Biochemist: The target is thiamine-binding protein domain-containing protein: MIIAELTITPLGEGTSVSKFVKEAFKAIRATGLKIELTPMSTVVEASSIDDIFRAVKLGEEAMLKLGAKRIIIDIKIDHRLDKDATMESKKRAVMEE

The starting antibody Fv, numbered sequentially along each chain, is: VH: QVQLQESGPGLVKPSETLSLTCTVSGFSVSSYDLHWVRQAPGKGLEWLGVIDIDGKTDYNTPFTSRLTISVDTSKNQFSLKLSSVTAADTAVYYCAREDNLYFDHWGQGTLVTVSS VL: EIVLTQSPDFQSVTPKEKVTITCRASQSVDFSLHWYQQKPDQSPKLLIKHASKLVSGIPSRFSGSGSGTDFTLTINSLEAEDAATYYCQQDFEDPVTFGQGTKLEIK

Structure prediction before any mutation:
Amino acid sequence: MIIAELTITPLGEGTSVSKFVKEAFKAIRATGLKIELTPMSTVVEASSIDDIFRAVKLGEEAMLKLGAKRIIIDIKIDHRLDKDATMESKKRAVMEE
Amino acid sequence: QVQLQESGPGLVKPSETLSLTCTVSGFSVSSYDLHWVRQAPGKGLEWLGVIDIDGKTDYNTPFTSRLTISVDTSKNQFSLKLSSVTAADTAVYYCAREDNLYFDHWGQGTLVTVSS
Amino acid sequence: EIVLTQSPDFQSVTPKEKVTITCRASQSVDFSLHWYQQKPDQSPKLLIKHASKLVSGIPSRFSGSGSGTDFTLTINSLEAEDAATYYCQQDFEDPVTFGQGTKLEIK
Repeated sequence: MIIAELTITPLGEGTSVSKFVKEAFKAIRATGLKIELTPMSTVVEASSIDDIFRAVKLGEEAMLKLGAKRIIIDIKIDHRLDKDATMESKKRAVMEE
Repeated sequence: QVQLQESGPGLVKPSETLSLTCTVSGFSVSSYDLHWVRQAPGKGLEWLGVIDIDGKTDYNTPFTSRLTISVDTSKNQFSLKLSSVTAADTAVYYCAREDNLYFDHWGQGTLVTVSS
Repeated sequence: EIVLTQSPDFQSVTPKEKVTITCRASQSVDFSLHWYQQKPDQSPKLLIKHASKLVSGIPSRFSGSGSGTDFTLTINSLEAEDAATYYCQQDFEDPVTFGQGTKLEIK
């Protein structure tokens, strides 16, 4: 599995930011990928990098439909080829050492 | 076990307010988005609206002026009120719990008939 | 609003047959398409979530496929208890919508 941390941020929307973020998160959930919302980001588990970019595209499209004019996207991908990893196994490894 | 149960009057007069309560067990009403869906006799499913974990509501367009969904966390219940009912509002009313964009648990449904 | 159109509206089927029901969305819903079974006088029961993910406790003869706008529910070897009405549902975009339903009856 591939683990990715996504942040999609509309610029210049003032007090409307929560509406944009909420719709983007709903769109990312529509992929059916395993996701976890953190205070700072959305974490996604996928079997391919193409699935990560599809999730990002859906999140951005949701914001564009709401009228966003400028969007900043941050993507951090942990593509581990030497062993299989999940969000649960990655969290467990950090906590247990 | 996760359970949802609708309750309320089965007969409502035209122009009055339809009022239903969904009592839930096995989870907290504050932890899931909670929906009302209805089904007219012999017809398909029609989404009415949702109350989310923040208490924010969203209603299907035909119902925005008549529908109120509310939650009572102390009783672990959420409710539907539909004002100014007509015979077209006769249906089986379901409460349902949303998990990840689908409805994983439904109540049994309660038939509400609007008739003089 | 996203319209879901099921086909067929009704099908009379023989036990042990393979049955295919389709759902077409008026615009892409990605994988956010879910299938329910409703037997007479019962509430809907979730069968398939996110196009193809079989719900725990549902018989393996049920499967789902598709993405975007075209989706299929398949019953590989129909049993008599599968006589019911089947609905697809999306919540990719508000409002939540359902297909009009597909009724399966036993010949």

Structural biologist: The structures and binding effects we discuss are all inferred by computation, not observed in experiments.

Biochemist: How does the first edit, heavy Lys56Asp, alter the way the binder recognises the target?

Structural biologist: Predicted recognition improves greatly. Heavy Lys56, in CDR-H2, holds a positive charge close to target Lys22, whereas aspartate forms a salt bridge with it. Turning repulsion into attraction probably explains the gain, and the edit is carried forward.

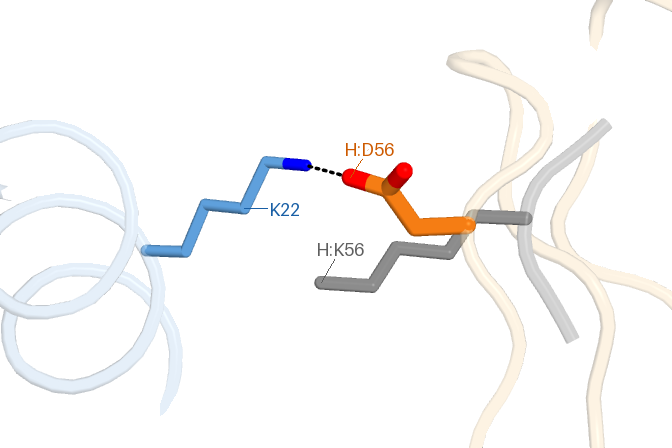
Heavy Lys56Asp beside target Lys22, with the old side chain in gray, the new one in orange and the target in blue. Throughout, dashed lines are the polar contacts of just the one model drawn; a bond that most other predictions lack is treated as absent in the text.

Biochemist: Would you expect light Ser32Ala to loosen this binder's hold?

Structural biologist: No, it is predicted to tighten it, so this edit is kept too. In CDR-L1, both residues rest against target Ala30 and share a backbone-to-backbone hydrogen bond with it. Those unchanged contacts don't explain the gain, though a methyl group may suit that nonpolar neighbour better than a hydroxyl does.

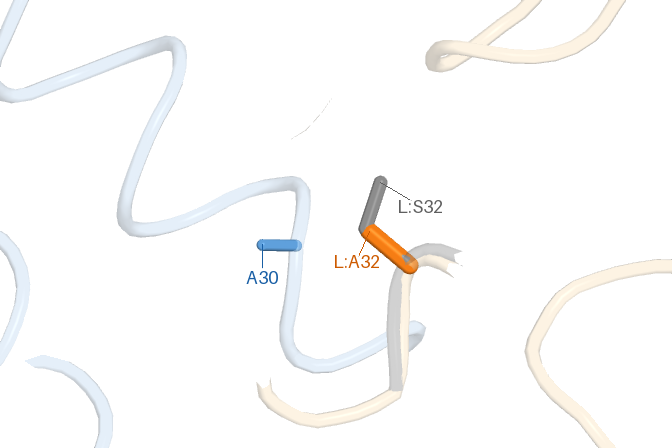
Light Ser32Ala beside target Ala30.

Biochemist: Tell me whether heavy Leu101Gln affects binding.

Structural biologist: It seems to: modelled binding weakens sharply. This CDR-H3 leucine lies against target Lys26, Arg29 and Ala30. Glutamine hydrogen-bonds to the Lys26 backbone but keeps only the packing against Ala30, and light Phe31 loses its backbone hydrogen bond to that alanine. The new bond apparently cannot replace broad nonpolar contact, so leucine stays.

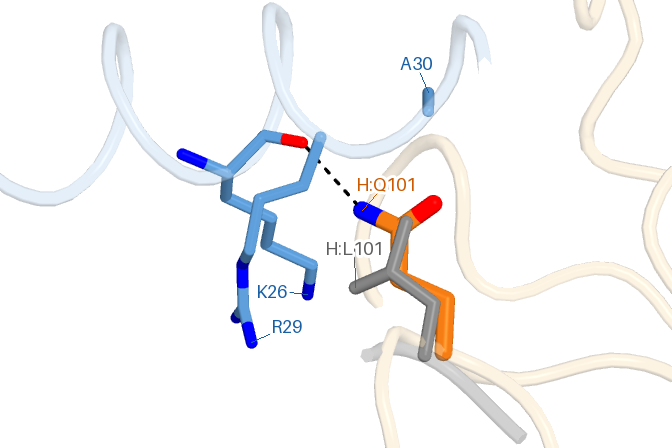
Heavy Leu101Gln with target Lys26, Arg29 and Ala30.

Biochemist: Is light Asp91Ser an upgrade over the best design so far?

Structural biologist: Yes, it's a predicted upgrade, and it is carried forward. The CDR-L3 aspartate forms a salt bridge with target Lys26, which serine only grazes, so the contacts alone don't account for it. Light Asp94 also pairs with that lysine, and a second carboxylate may cost more to strip of water than it returns.

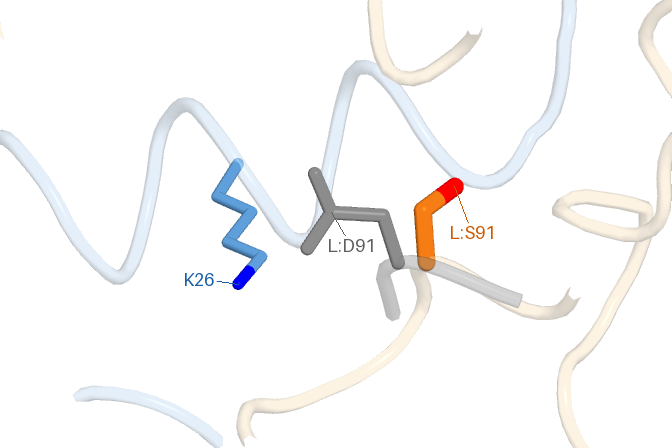
Light Asp91Ser beside target Lys26.

Biochemist: What does light Ser91Arg do to recognition?

Structural biologist: Recognition worsens in the prediction. Where serine hardly meets target Lys26, arginine brings a positive charge close to it. The two probably repel, and serine stays.

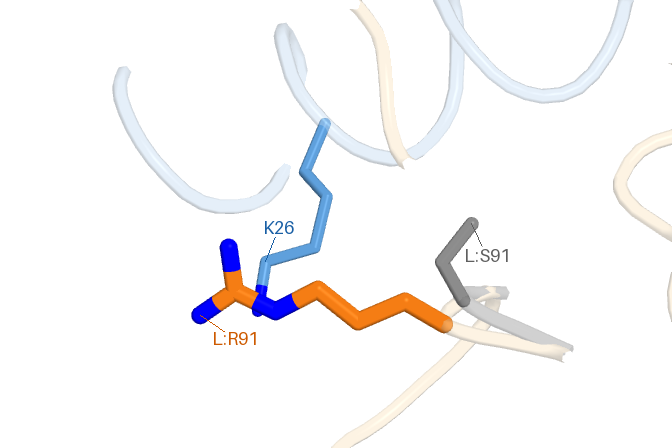
Light Ser91Arg beside target Lys26.

Biochemist: Would light Phe31Tyr loosen the hold?

Structural biologist: No, the computed hold is about the same. Either CDR-L1 ring sits against target Thr31 and Arg54, while the backbone hydrogen-bonds to that of target Ala30. The added hydroxyl seems to contribute little, so the best design so far keeps phenylalanine.

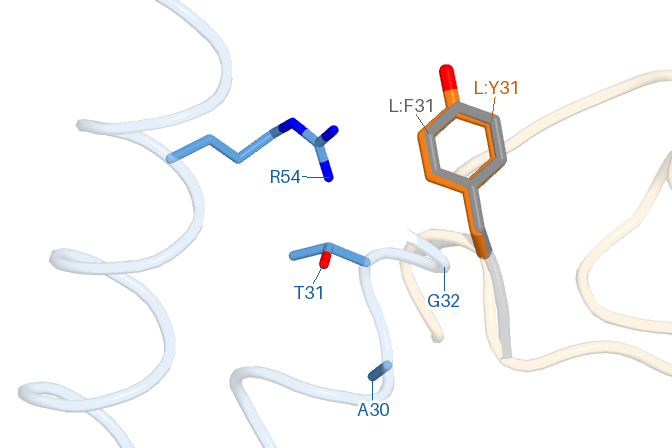
Light Phe31Tyr with target Ala30, Thr31, Gly32 and Arg54.

Biochemist: Does heavy Asp54Trp affect how the binder binds?

Structural biologist: It appears to: predicted binding weakens. In the best design so far, this CDR-H2 aspartate makes a salt bridge with target Lys22. Tryptophan leans on the lysine but offers no opposite charge, which seems a poor exchange. Aspartate is retained.

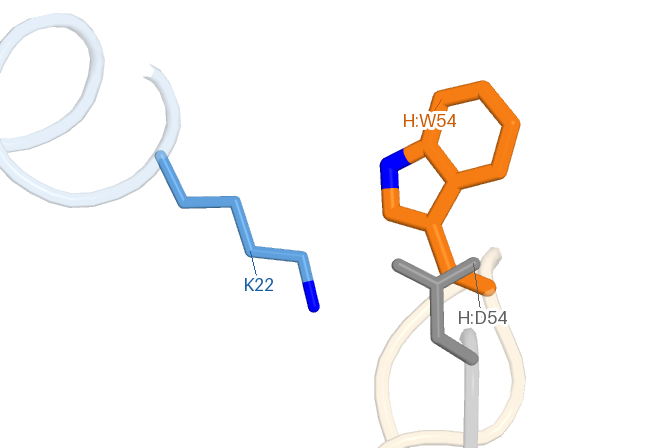
Heavy Asp54Trp beside target Lys22.

Biochemist: Is light His50Glu an upgrade for binding?

Structural biologist: No, it's a large predicted downgrade, and histidine stays. This CDR-L2 ring lies against Gly32 in a target loop. The glutamate variant cannot be placed reliably on the target, so its contacts are unknown. A flat ring may simply cover glycine's backbone better than a flexible, charged side chain can.

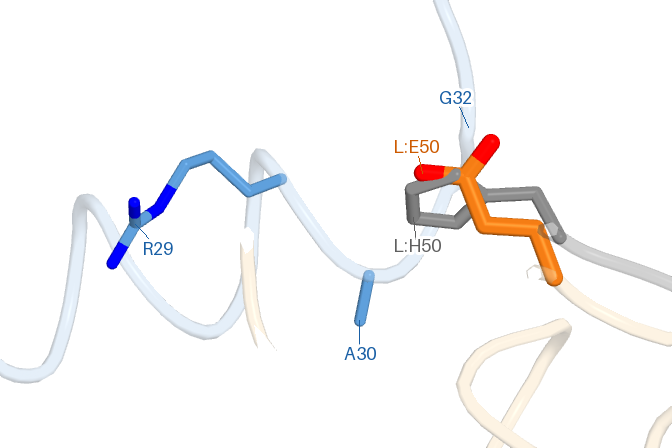
Light His50Glu with target Arg29, Ala30 and Gly32.

Biochemist: How does heavy Asn100Trp change recognition in the next step?

Structural biologist: Modelled recognition worsens. The CDR-H3 asparagine only brushes target Arg29, while tryptophan presses against target Phe25, Arg29 and Ile35. The added contact doesn't explain a loss, though accommodating so large a ring might strain the loop. Asparagine remains.

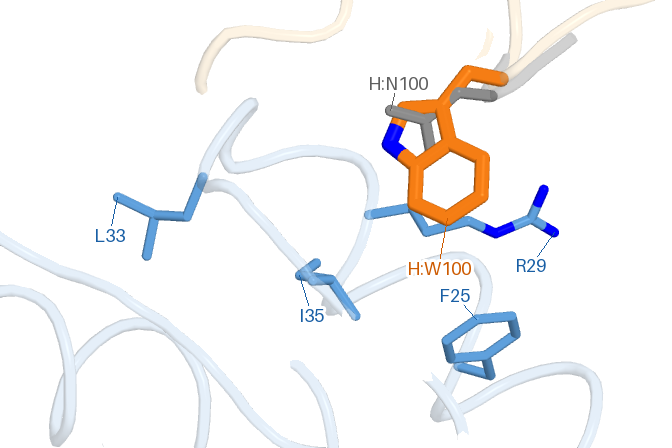
Heavy Asn100Trp with target Phe25, Arg29, Leu33 and Ile35.

Biochemist: Would you expect light Ser91Lys to loosen the hold?

Structural biologist: Yes, the predicted hold loosens, so serine stays. Its glancing contact with target Lys26 gives way to a nearby positive charge, as with arginine, and light Phe31 also loses its packing against target Thr31. Serine outperforms all three charged residues seen here, suggesting that the position suits something small and neutral.

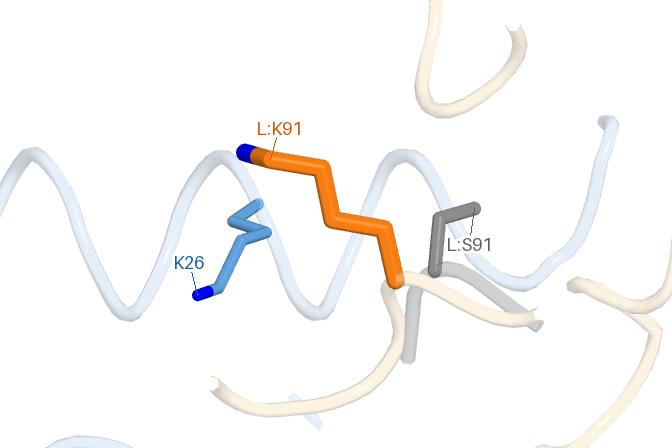
Light Ser91Lys beside target Lys26.

Biochemist: Tell me whether light Phe92Trp makes a difference to binding.

Structural biologist: It seems to: computed binding is much weaker. This CDR-L3 phenylalanine touches both Ala30 and Leu58 on the target's helices. With tryptophan, no trustworthy arrangement of the complex emerges, so I can only suggest that the larger ring fits that nonpolar patch poorly. The edit is dropped.

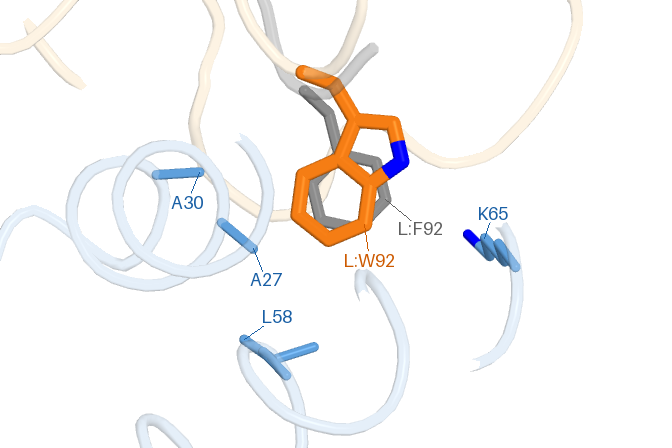
Light Phe92Trp with target Ala27, Ala30, Leu58 and Lys65.

Biochemist: Does light Asp30Gly improve on the best design so far?

Structural biologist: No, it's a steep downgrade in predicted binding. The CDR-L1 aspartate forms a salt bridge with target Arg54 and rests on target Leu58. The variant's placement is uncertain, but glycine has no side chain for either job and may also make the loop floppier. Aspartate stays.

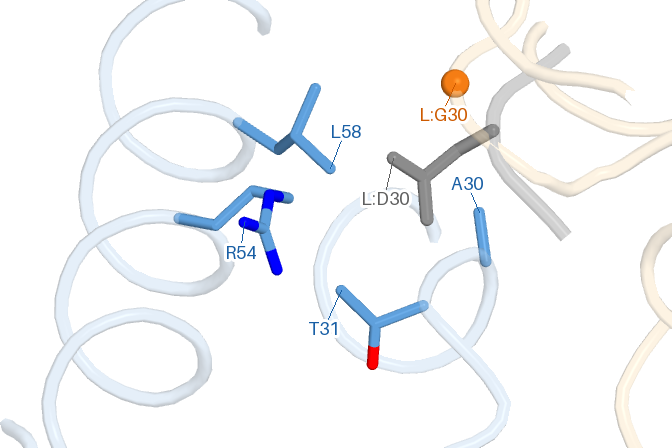
Light Asp30Gly with target Ala30, Thr31, Arg54 and Leu58.

Biochemist: How does light Phe92Tyr alter recognition?

Structural biologist: Recognition is predicted to worsen. Tyrosine keeps phenylalanine's contact with target Ala30 but loses the one with target Leu58. Like tryptophan, it adds both bulk and a polar group, which this patch may tolerate poorly. Phenylalanine is kept.

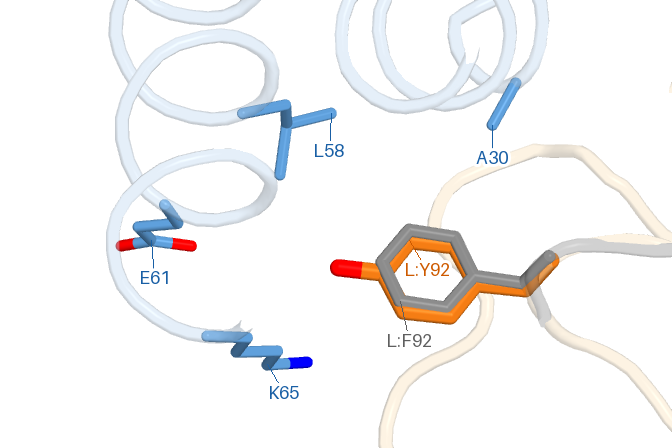
Light Phe92Tyr with target Ala30, Leu58, Glu61 and Lys65.

Biochemist: Would light Phe31Trp slacken the binder's grip?

Structural biologist: Yes, the modelled grip loosens greatly. Phenylalanine fits against target Thr31 and Arg54, with a backbone hydrogen bond to target Ala30, but tryptophan yields no dependable structure to compare. Since tyrosine is tolerated, the wider double ring may be the difficulty. The edit is set aside.

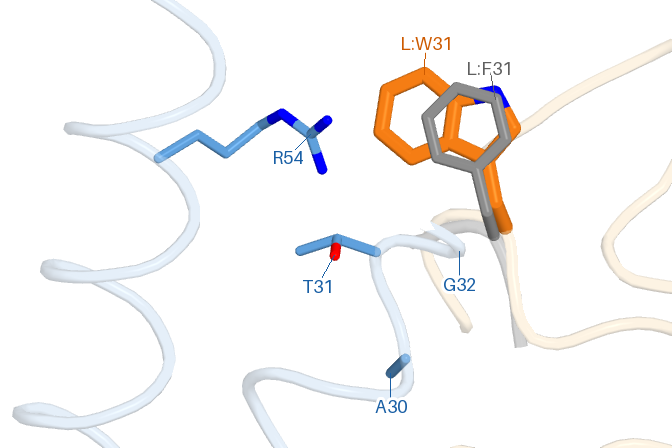
Light Phe31Trp with target Ala30, Thr31, Gly32 and Arg54.

Biochemist: Does heavy Leu101Phe have an effect on binding?

Structural biologist: Apparently so: expected binding falls steeply, and leucine stays. The prediction cannot settle where this variant sits, so what becomes of leucine's contacts with target Lys26, Arg29 and Ala30 is unclear. With glutamine also faring badly, I infer that both leucine's shape and its nonpolar character matter.

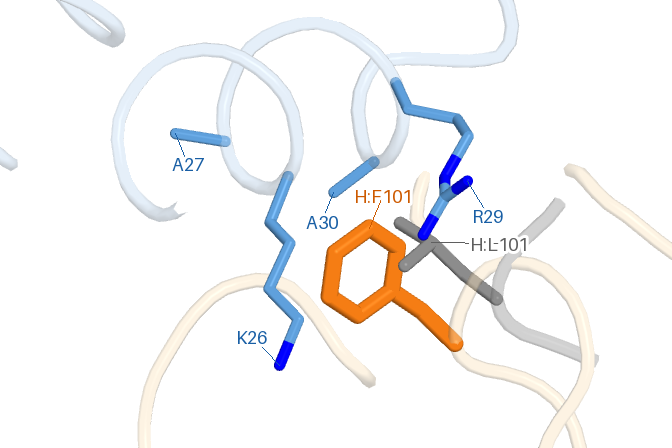
Heavy Leu101Phe with target Lys26, Ala27, Arg29 and Ala30.

Biochemist: Is light Phe31Thr an upgrade over the best design so far?

Structural biologist: No, it's a major computed downgrade. Threonine hydrogen-bonds to the backbone of target Ala30 and Thr31, but the ring's packing against target Thr31 and Arg54 is gone. Polar bonds seem a poor substitute for a six-membered ring here, so phenylalanine remains.

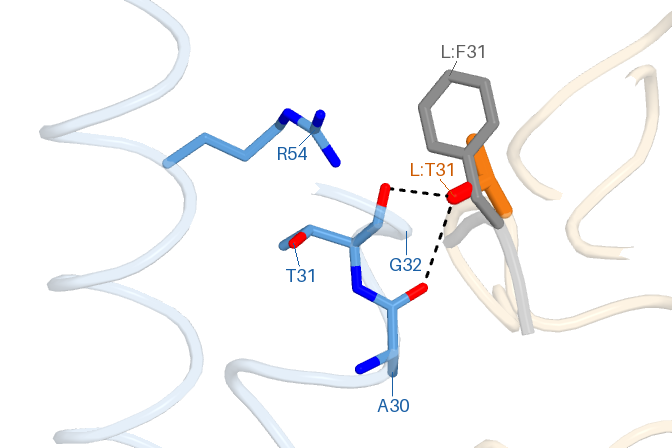
Light Phe31Thr with target Ala30, Thr31, Gly32 and Arg54.

Biochemist: What does light Asp30Phe do to recognition?

Structural biologist: Predicted recognition becomes far worse, and aspartate stays. The modelled complex is too uncertain to read contacts from. Phenylalanine could in principle take over the contact with target Leu58, but not the salt bridge to target Arg54. Together with glycine's result, that points to the charge as important.

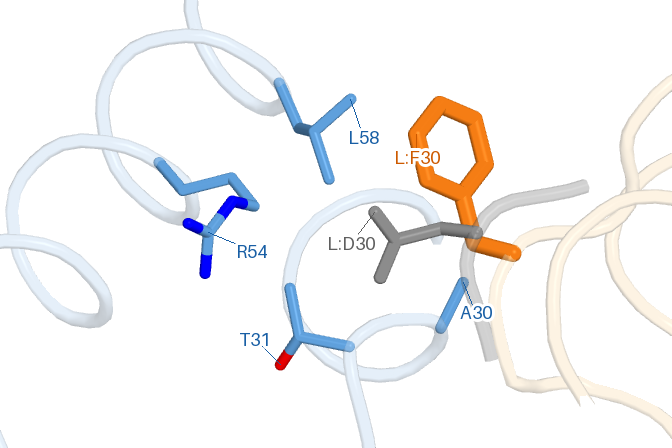
Light Asp30Phe with target Ala30, Thr31, Arg54 and Leu58.

Biochemist: Which design comes out best overall?

Structural biologist: The one carrying heavy Lys56Asp, light Ser32Ala and light Asp91Ser. It is predicted to bind far better than the starting design, and its interface is modelled with confidence.

Its sequence is: VH: QVQLQESGPGLVKPSETLSLTCTVSGFSVSSYDLHWVRQAPGKGLEWLGVIDIDGDTDYNTPFTSRLTISVDTSKNQFSLKLSSVTAADTAVYYCAREDNLYFDHWGQGTLVTVSS VL: EIVLTQSPDFQSVTPKEKVTITCRASQSVDFALHWYQQKPDQSPKLLIKHASKLVSGIPSRFSGSGSGTDFTLTINSLEAEDAATYYCQQSFEDPVTFGQGTKLEIK

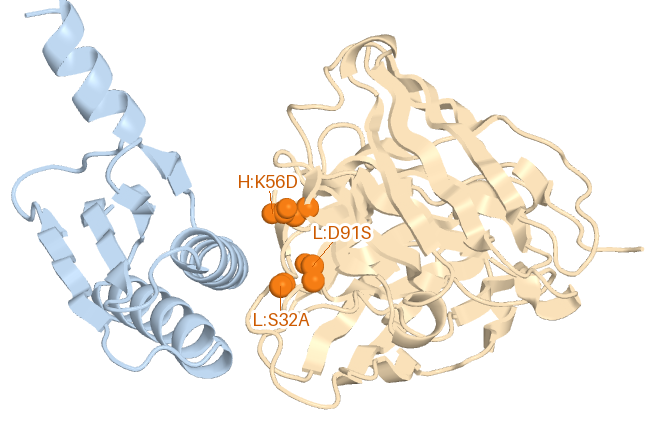
The whole final complex, with the target in pale blue, the binder in pale orange and the side chains that differ from the start as orange spheres.

Biochemist: What does this target want from a binder, then?

Structural biologist: The predictions favour acidic side chains facing the positive charges on its helices. Heavy Asp52, Asp54 and Asp56 gather at target Lys22, and light Asp30 pairs with target Arg54. Heavy Glu98, light Glu93 and light Asp94 meet target Arg29, Lys65 and Lys26 respectively, though no step tests those three or heavy Asp52.

They also favour closely fitted packing around target Ala30: leucine at heavy 101, alanine at light 32, phenylalanine at light 92, and phenylalanine or tyrosine at light 31. At target Gly32, light His50 is much preferred to glutamate, and the untested light Lys53 adds a hydrogen bond to the backbone. Light 91 does best with a small, neutral serine.

They argue against placing positive charges near target Lys22 or Lys26, giving up the acids at heavy 54 and light 30, and replacing well-fitted nonpolar side chains with much bulkier or strongly polar ones. Tryptophan lowers predicted binding at all four positions where it is tried, and an extra contact, even a salt bridge, does not by itself make a better design.